Scientist: The target is a transcriptional regulator from Corynebacterium matruchotii.

Target sequence: MSTREWFTNLPGSPSIKWAAETSGVDRDTISRQLKHDQLSAEIVIKLCQALGKSPVDGLVKTGHIVPEDFNGAGIIGALQRATNQQIITEAGRRMENGKTI

Starting antibody Fv, numbered sequentially along each chain (H: heavy, L: light): VH: QVQLQQPGAELVKPGASVKLSCKASGYTFTSYFMHWVKQRPGRGLEWIGRINPSNGITAYNEKFKSKATLQVDKPSSTAYMQLSSLTSEDSAVYYCARSELENPFHLDYWGQGTTLTVSS VL: QAVVTQESALTTSPGETVTLTCRSSTGAVTERNEPNWVQEKPDHLFTGLIGGKFNRTPGVPARFSGSLIGDKAALTITGGQTEDEAIYFCALVYDMVFVFGGGTKLTVL

Structure prediction before any mutation:
């Protein structure tokens, strides 16, 4: 599934305007990323949180995390074992501290 | 059994603010969105917004962004909607309704509504 | 600005099948509009019937089903009953916002 397909398939048929307001990233940046079939991990996480969807599932579907990461060095494996609440808690902590995810 | 309990009526003066409540029971409060809907006679239903109780993240209908503020109190499983600068156009029945986080636009259970009357 | 249009009133009889429709001013209704159906009975008693890609709310009778018919969303009541007399609202989603129709008053005679 491409990142553009993922975005257009989000529930509620969101616009780029909605995504900009929700992520705090300007419209032109999001438009350019989608034109290149990309969305930054920060944007993906914020959109998922606003929609009540799993940020981990969003990161997998947008190509930020691949299945081999779960089977190999353990980052994906740790994410697969983590609860959704654990992932969201860490993502929220990083965004509160101004870090990029 | 899922229940969303709302007070039956509120009477307030123009220019004031009011905080409407919706007490949830019979399910895990933080696992569902809470939505708010306005009904005026002859005007149908209008969606105001929703809140995710687990993280406090809100989404609003643009029409209501300057009018409504959604909040939750997790310990009491209660959702709140504050309406500000009340006018007669705010007189309506206000409902809370929930949806699954995975199905954010499926309003499955509804409260009985609070009738808000704004009158001097 | 999108307008959602429903029949103002329909009449049916017990045991008959009736279909209520929901039209969008912006074009054909698709699954991306997330059609939602709610029932209002006297006095302000709302029940969610159908949503989330035409899923019935648990506890809603199987005679209620949602679908797309042509360019519209549809609620079908197969073998309608006297207690199905109510007002039925549809809602469609546009850019994360619910837009409700005006409601259809179903009379069961």
């Amino acid at each position: 599934m491409s990142t553009r397909e993922w975005f257009t398939n989000l529930p509620g048929s969101p616009s780029i305007k909605w995504a900009a307001e929700t992520s705090g990233v300007d419209r032109d940046t999001i438009s350019r990323q989608l034109k290149h079939d990309q969305l930054s991990a920060e944007i993906v996480i914020k959109l998922c949180q606003a929609l009540g969807k799993s940020p981990v599932d969003g990161l997998v579907k947008t190509g930020h995390i691949v299945p081999e990461d779960f089977n190999g060095a353990g980052i994906i494996g740790a994410l697969q074992r983590a609860t959704n609440q654990q992932i969201i808690t860490e993502a929220g902590r990083r965004m509160e501290n101004g870090k990029t995810i | 059994q899922v229940q969303l309990q709302q007070p039956g009526a509120e009477l307030v003066k123009p220019g004031a603010s009011v905080k409407l409540s919706c007490k949830a029971s019979g399910y895990t409060f933080t696992s569902y969105f809470m939505h708010w809907v306005k009904q005026r006679p002859g005007r149908g239903l209008e969606w105001i917004g929703r809140i995710n109780p687990s993280n406090g993240i809100t989404a609003y209908n643009e029409k209501f962004k300057s009018k409504a503020t959604l909040q939750v109190d997790k310990p009491s499983s209660t959702a709140y909607m504050q309406l500000s600068s009340l006018t007669s156009e705010d007189s309506a029945v206000y409902y809370c309704a929930r949806s699954e986080l995975e199905n954010p636009f499926h309003l499955d259970y509804w409260g009985q509504g609070t009738t808000l009357t704004v009158s001097s | 600005q999108a307008v959602v249009t429903q029949e103002s009133a329909l009449t049916t009889s017990p045991g008959e099948t009736v279909t209520l429709t929901c039209r969008s001013s912006t074009g054909a209704v698709t699954e991306r509009n997330e059609p939602n159906w709610v029932q209002e009975k006297p006095d302000h008693l709302f029940t969610g019937l159908i949503g989330g890609k035409f899923n019935r709310t648990p506890g809603v009778p199987a005679r209620f089903s949602g679908s797309l018919i042509g360019d519209k969303a549809a609620l079908t009541i197969t073998g309608g009953q006297t207690e199905d007399e109510a007002i039925y609202f549809c809602a469609l989603v546009y850019d994360m916002v619910f837009v409700f129709g005006g409601g259809t008053k179903l009379t069961v005679l």

Colleague: All structures and effects on binding here are computed, reflecting a prediction model's view of the interface rather than any measurement.

Scientist: What does H:F33Y do?

Colleague: Predicted binding is about unchanged. In CDR-H1, H:Phe33 rests against the target's Leu51, whereas tyrosine hydrogen-bonds to that residue's backbone. New hydrogen bonds reach target Glu96 and Asn97, but H:Ile57 lets go of Gln49 and Ala50. Gains and losses may cancel, and the baseline keeps phenylalanine.

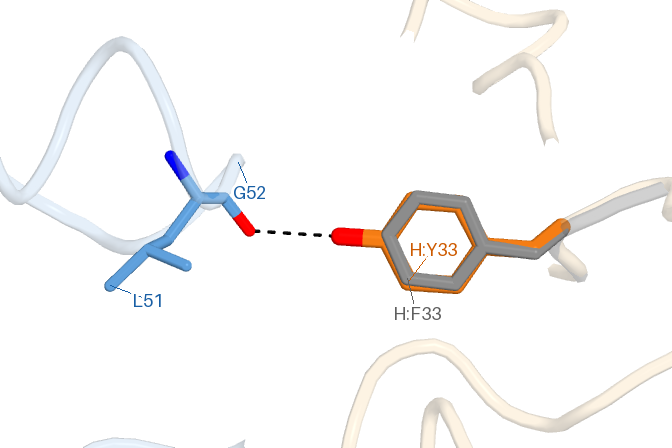
H:F33Y near target Leu51 and Gly52, with the old binder laid onto the new pose, the old side chain gray, the new orange and target residues blue. The close-ups each come from a single predicted structure, whose polar contacts are dashed; the text follows the consensus of the predictions, so the two can differ.

Scientist: And L:M96V, in CDR-L3?

Colleague: That is expected to help, and it becomes the baseline. Valine gives up methionine's reach to target Leu51 but keeps the backbone hydrogen bond with Gly12 and the packing against Gly12, Pro14 and Trp18. L:Arg32 also gains backbone hydrogen bonds to target Asn9 and Leu10. A shorter, less flexible hydrophobe may sit more neatly against this loop.

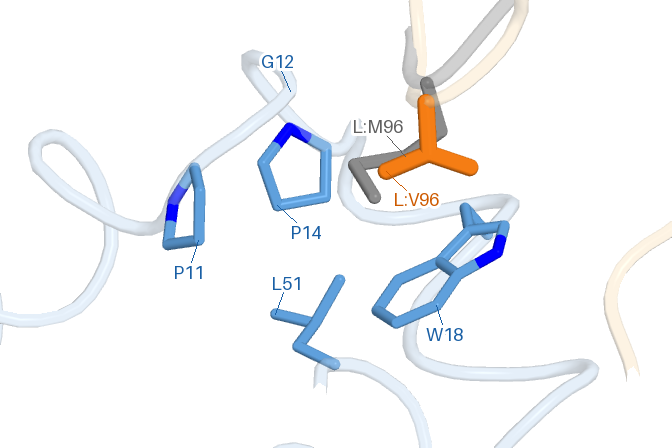
L:M96V with target Pro11, Gly12, Pro14, Trp18 and Leu51.

Scientist: What about H:I57R?

Colleague: This variant is predicted to bind worse, so it is dropped. In CDR-H2, isoleucine lies against the target's helical Gln49 and Ala50, while arginine holds only Gln49. L:Arg32 also loses its hold on Asn9 and Leu10. A charged side chain is probably a poor partner for alanine's methyl group.

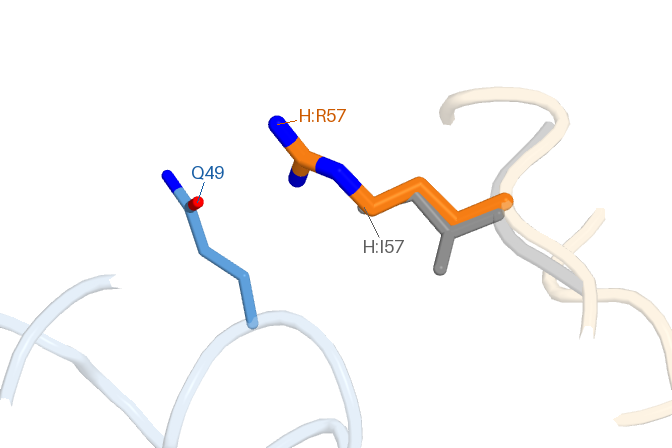
H:I57R beside target Gln49, with the old binder laid onto the new pose.

Scientist: How does L:R32K/L:V96P fare?

Colleague: It is strongly disfavored by the calculation and goes no further. In the baseline, L:Arg32 of CDR-L1 bonds to the target backbone from Thr8 to Leu10, and L:Val96 pairs its backbone with Gly12. The variant cannot be placed reliably on the target. Proline lacks an amide hydrogen and could break that pairing, but this variant cannot separate the changes.

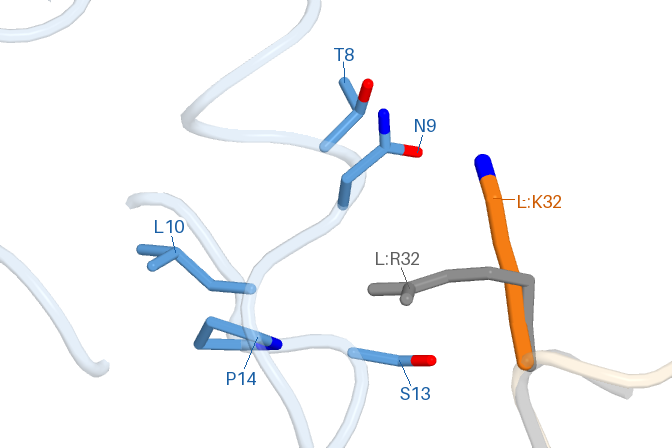
L:R32K near target Thr8, Asn9, Leu10, Ser13 and Pro14, with the variant laid onto the earlier design's pose.

Scientist: Then L:R32K alone?

Colleague: Predicted binding is essentially the same, and arginine stays. Lysine keeps the hydrogen bonds to target Thr8 and Ser13 while releasing Asn9 and Leu10, so those extra contacts seem dispensable. That points to proline as the likely problem in the pair.

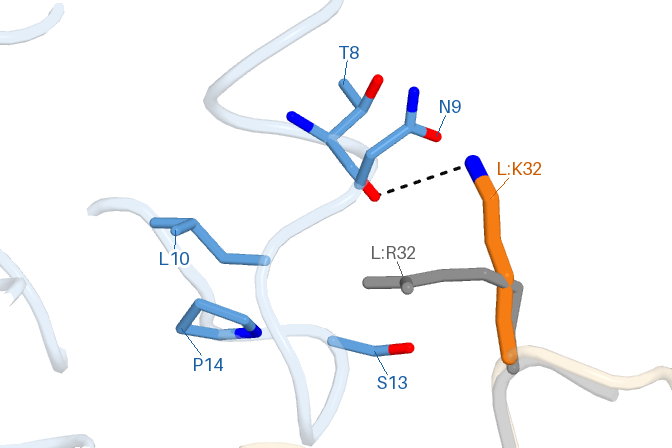
L:R32K with target Thr8, Asn9, Leu10, Ser13 and Pro14.

Scientist: What happens with L:D95Y?

Colleague: It is expected to hurt badly. L:Asp95, in CDR-L3, hydrogen-bonds to both the side chain and backbone of target Ser15, and its own backbone pairs with Gly12. With tyrosine, no trustworthy binding arrangement emerges. A bulky ring probably cannot replace a compact carboxylate there, so aspartate remains.

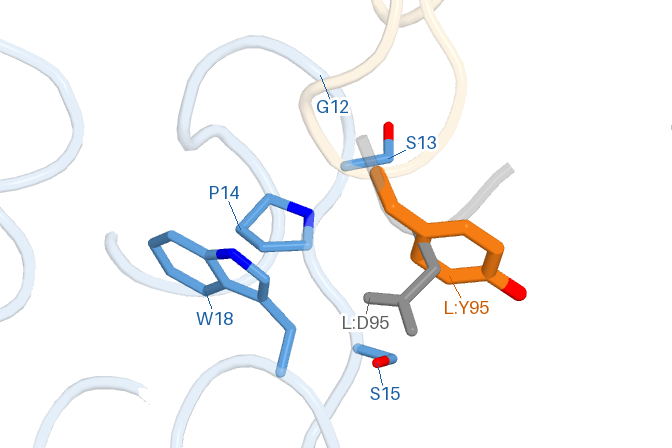
L:D95Y with target Gly12, Ser13, Pro14, Ser15 and Trp18.

Scientist: And H:L101G, in CDR-H3?

Colleague: Predicted binding is improved, making this the new baseline. Both leucine and glycine only graze target Leu51 and Gly52. The differences lie elsewhere: H:Phe105 now reaches Leu51, while H:Arg50 loses its hydrogen bond to the Ala50 backbone. Removing bulk may let the CDR settle closer to the target.

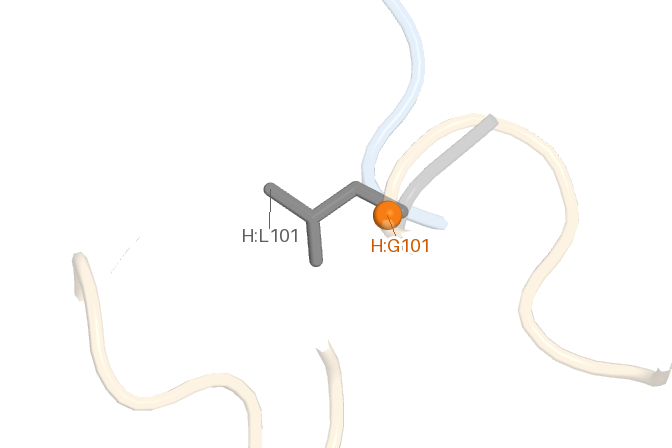
H:L101G, with the old binder laid onto the new pose and no target residue close enough to draw.

Scientist: Does H:Y27H matter?

Colleague: The calculation shows no real preference, so tyrosine stays. Either ring at this CDR-H1 position just brushes target Glu96, leaving little to gain or lose.

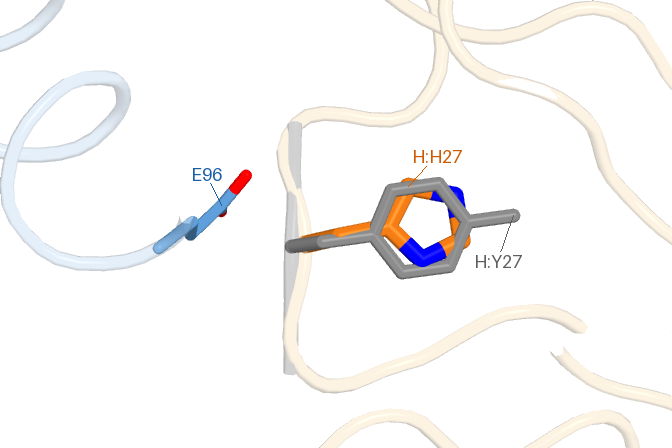
H:Y27H near target Glu96.

Scientist: What about H:F105P?

Colleague: The variant is predicted to bind much worse and is discarded. In CDR-H3, phenylalanine spans target Pro11, Gly12 and Leu51, whereas proline makes no lasting contact. L:Val96 also slips off Pro14. New contacts, including hydrogen bonds from H:Arg50 and L:Glu34, apparently cannot replace a ring bridging the target's loop and helix.

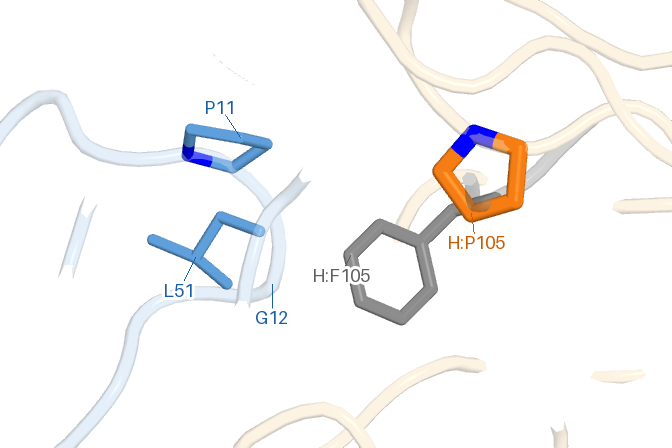
H:F105P with target Pro11, Gly12 and Leu51.

Scientist: How about H:I57Y/H:E100L?

Colleague: The pair is favored by the calculation, and both enter the baseline. Tyrosine keeps isoleucine's contact with target Ala50, though not Gln49. In CDR-H3, H:Glu100 lies against target Asn97, but leucine finds no consistent partner. L:Glu34 gains a hydrogen bond to the Gly12 backbone. A flat ring may suit Ala50, or shedding a charge may help, but neither change can be credited alone.

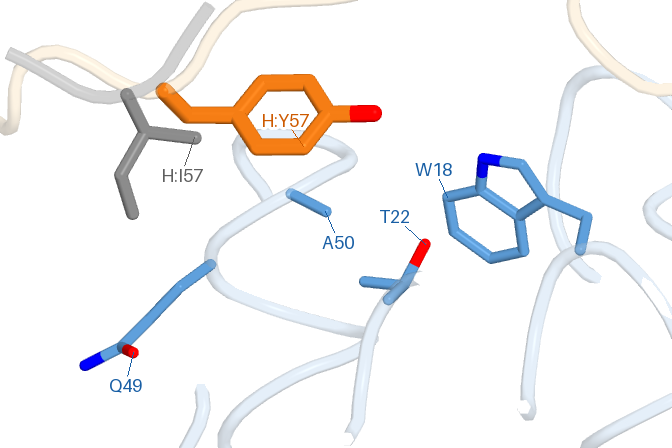
H:I57Y with target Trp18, Thr22, Gln49 and Ala50.

Scientist: And H:N52L?

Colleague: It is expected to help, and it joins the baseline. This CDR-H2 position only skims target Gln49 and Gly52, before and after. H:Phe33 actually loses Gly52, and L:Arg32 loses contacts with Asn9 and Leu10. The contacts do not explain the gain.

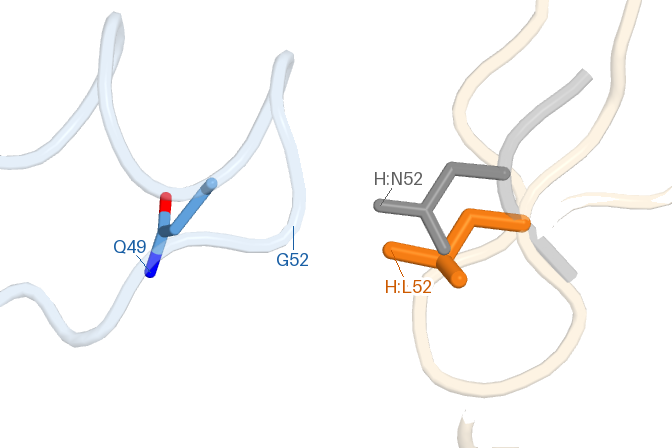
H:N52L with target Gln49 and Gly52.

Scientist: What does H:G101S/L:R32K do?

Colleague: Predicted binding hardly moves, so neither is kept. Serine, like glycine, is at the fringe of target Gly52. Lysine preserves the hydrogen bonds to Thr8 and Ser13, losing only arginine's packing against Ser13.

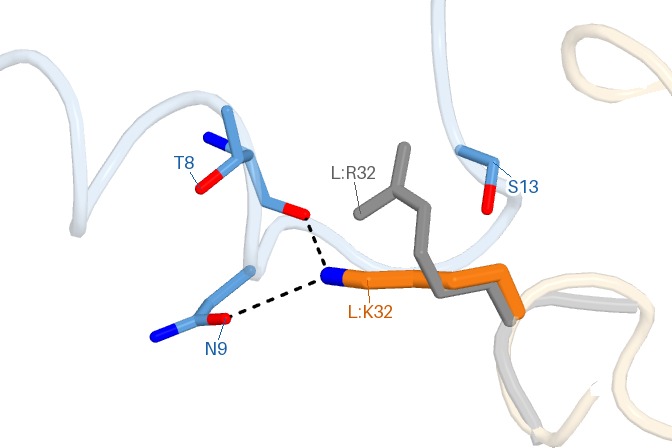
L:R32K with target Thr8, Asn9 and Ser13.

Scientist: And H:F105Y?

Colleague: Predicted binding is sharply reduced, and phenylalanine stays. Tyrosine still covers target Pro11 and Gly12 but misses Leu51. Around Gly12, L:Glu34 loses its hydrogen bond and L:Val96 its packing, although L:Asp95 regains a backbone bond. The added hydroxyl may be hard to accommodate in this largely nonpolar spot, unsettling its neighbors.

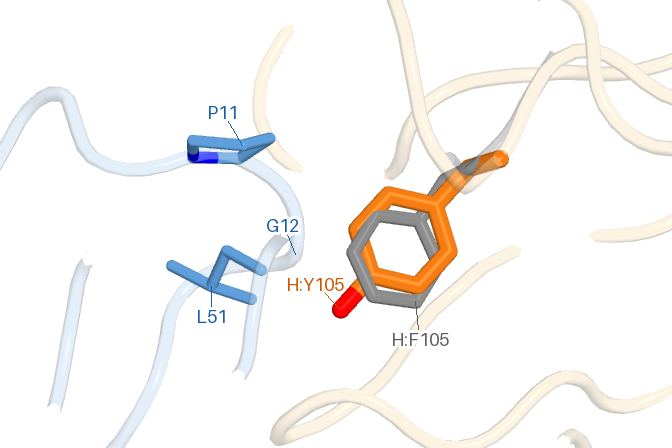
H:F105Y with target Pro11, Gly12 and Leu51.

Scientist: What about H:Y32W/H:P104V?

Colleague: That pair is disfavored by the calculation and left behind. Neither ring at H:32, in CDR-H1, engages the target consistently. Valine at H:104 meets target Pro11 as proline does, but neighboring H:Phe105 loses Leu51. Proline's rigidity may help aim that phenylalanine, though tryptophan could also be responsible.

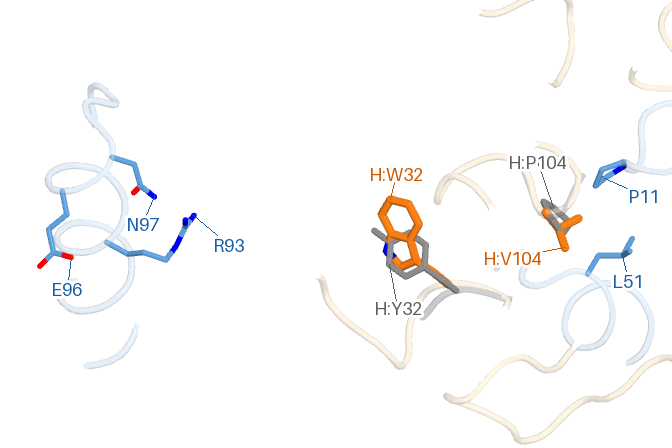
H:Y32W/H:P104V with target Pro11, Leu51, Arg93, Glu96 and Asn97.

Scientist: How does H:G101S do by itself?

Colleague: Predicted binding is effectively unchanged, and the baseline keeps glycine. Both residues merely graze target Gly52. Since serine is tolerated, the earlier gain over leucine probably reflects small size more than glycine's special flexibility.

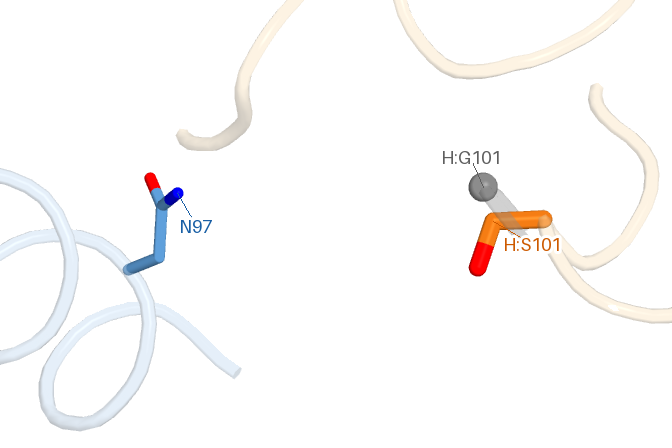
H:G101S near target Asn97.

Scientist: And L:R32K alone on this baseline?

Colleague: It is expected neither to help nor to hurt, so arginine remains. The packing against target Ser13 goes, but the hydrogen bonds to Thr8 and Ser13 persist. Either long, basic side chain seems able to serve the Thr8 backbone.

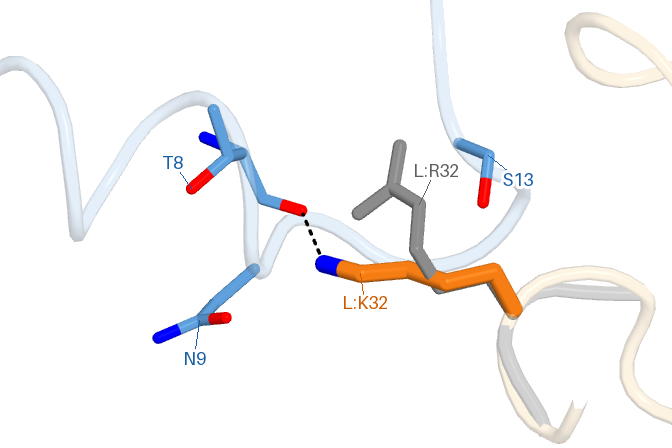
L:R32K with target Thr8, Asn9 and Ser13.

Scientist: Which design comes out best overall?

Colleague: The one carrying H:N52L/H:I57Y/H:E100L/H:L101G/L:M96V. It is predicted to bind far better than the start, with a confidently modelled interface.

Final sequence: VH: QVQLQQPGAELVKPGASVKLSCKASGYTFTSYFMHWVKQRPGRGLEWIGRILPSNGYTAYNEKFKSKATLQVDKPSSTAYMQLSSLTSEDSAVYYCARSLGENPFHLDYWGQGTTLTVSS VL: QAVVTQESALTTSPGETVTLTCRSSTGAVTERNEPNWVQEKPDHLFTGLIGGKFNRTPGVPARFSGSLIGDKAALTITGGQTEDEAIYFCALVYDVVFVFGGGTKLTVL

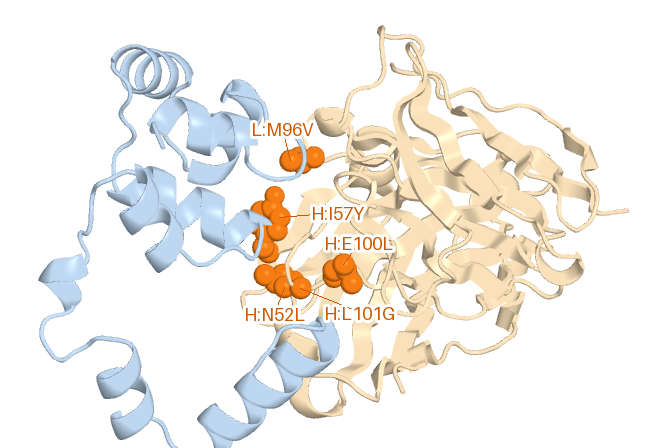
The whole final complex, with the target pale blue, the binder pale orange and side chains that differ from the start as orange spheres.

Scientist: So what does this target want from a binder?

Colleague: The predictions favor gripping its Pro11 to Ser15 loop together with the helical stretch from Gln49 to Leu51. On the loop, they favor a compact hydrophobe at L:96, against Gly12, Pro14 and Trp18, with its backbone free to bond to Gly12. Aspartate at L:95 serves Ser15, L:Glu34 bonds to the Gly12 backbone, and either arginine or lysine at L:32 reaches Thr8.

Phenylalanine at H:105 bridges Pro11, Gly12 and Leu51, with proline beside it at H:104 and a small residue preferred at H:101. Along the helix, an aromatic ring at H:33 meets Leu51, an uncharged side chain at H:57 covers Ala50, and H:Asn55 bonds to the Gln49 backbone. Leucine is favored at H:52, for unclear reasons.

The calculations argue against proline or tyrosine at H:105, tyrosine at L:95, arginine at H:57 and probably proline at L:96. Even one added hydroxyl at the center of this interface can cost much predicted binding.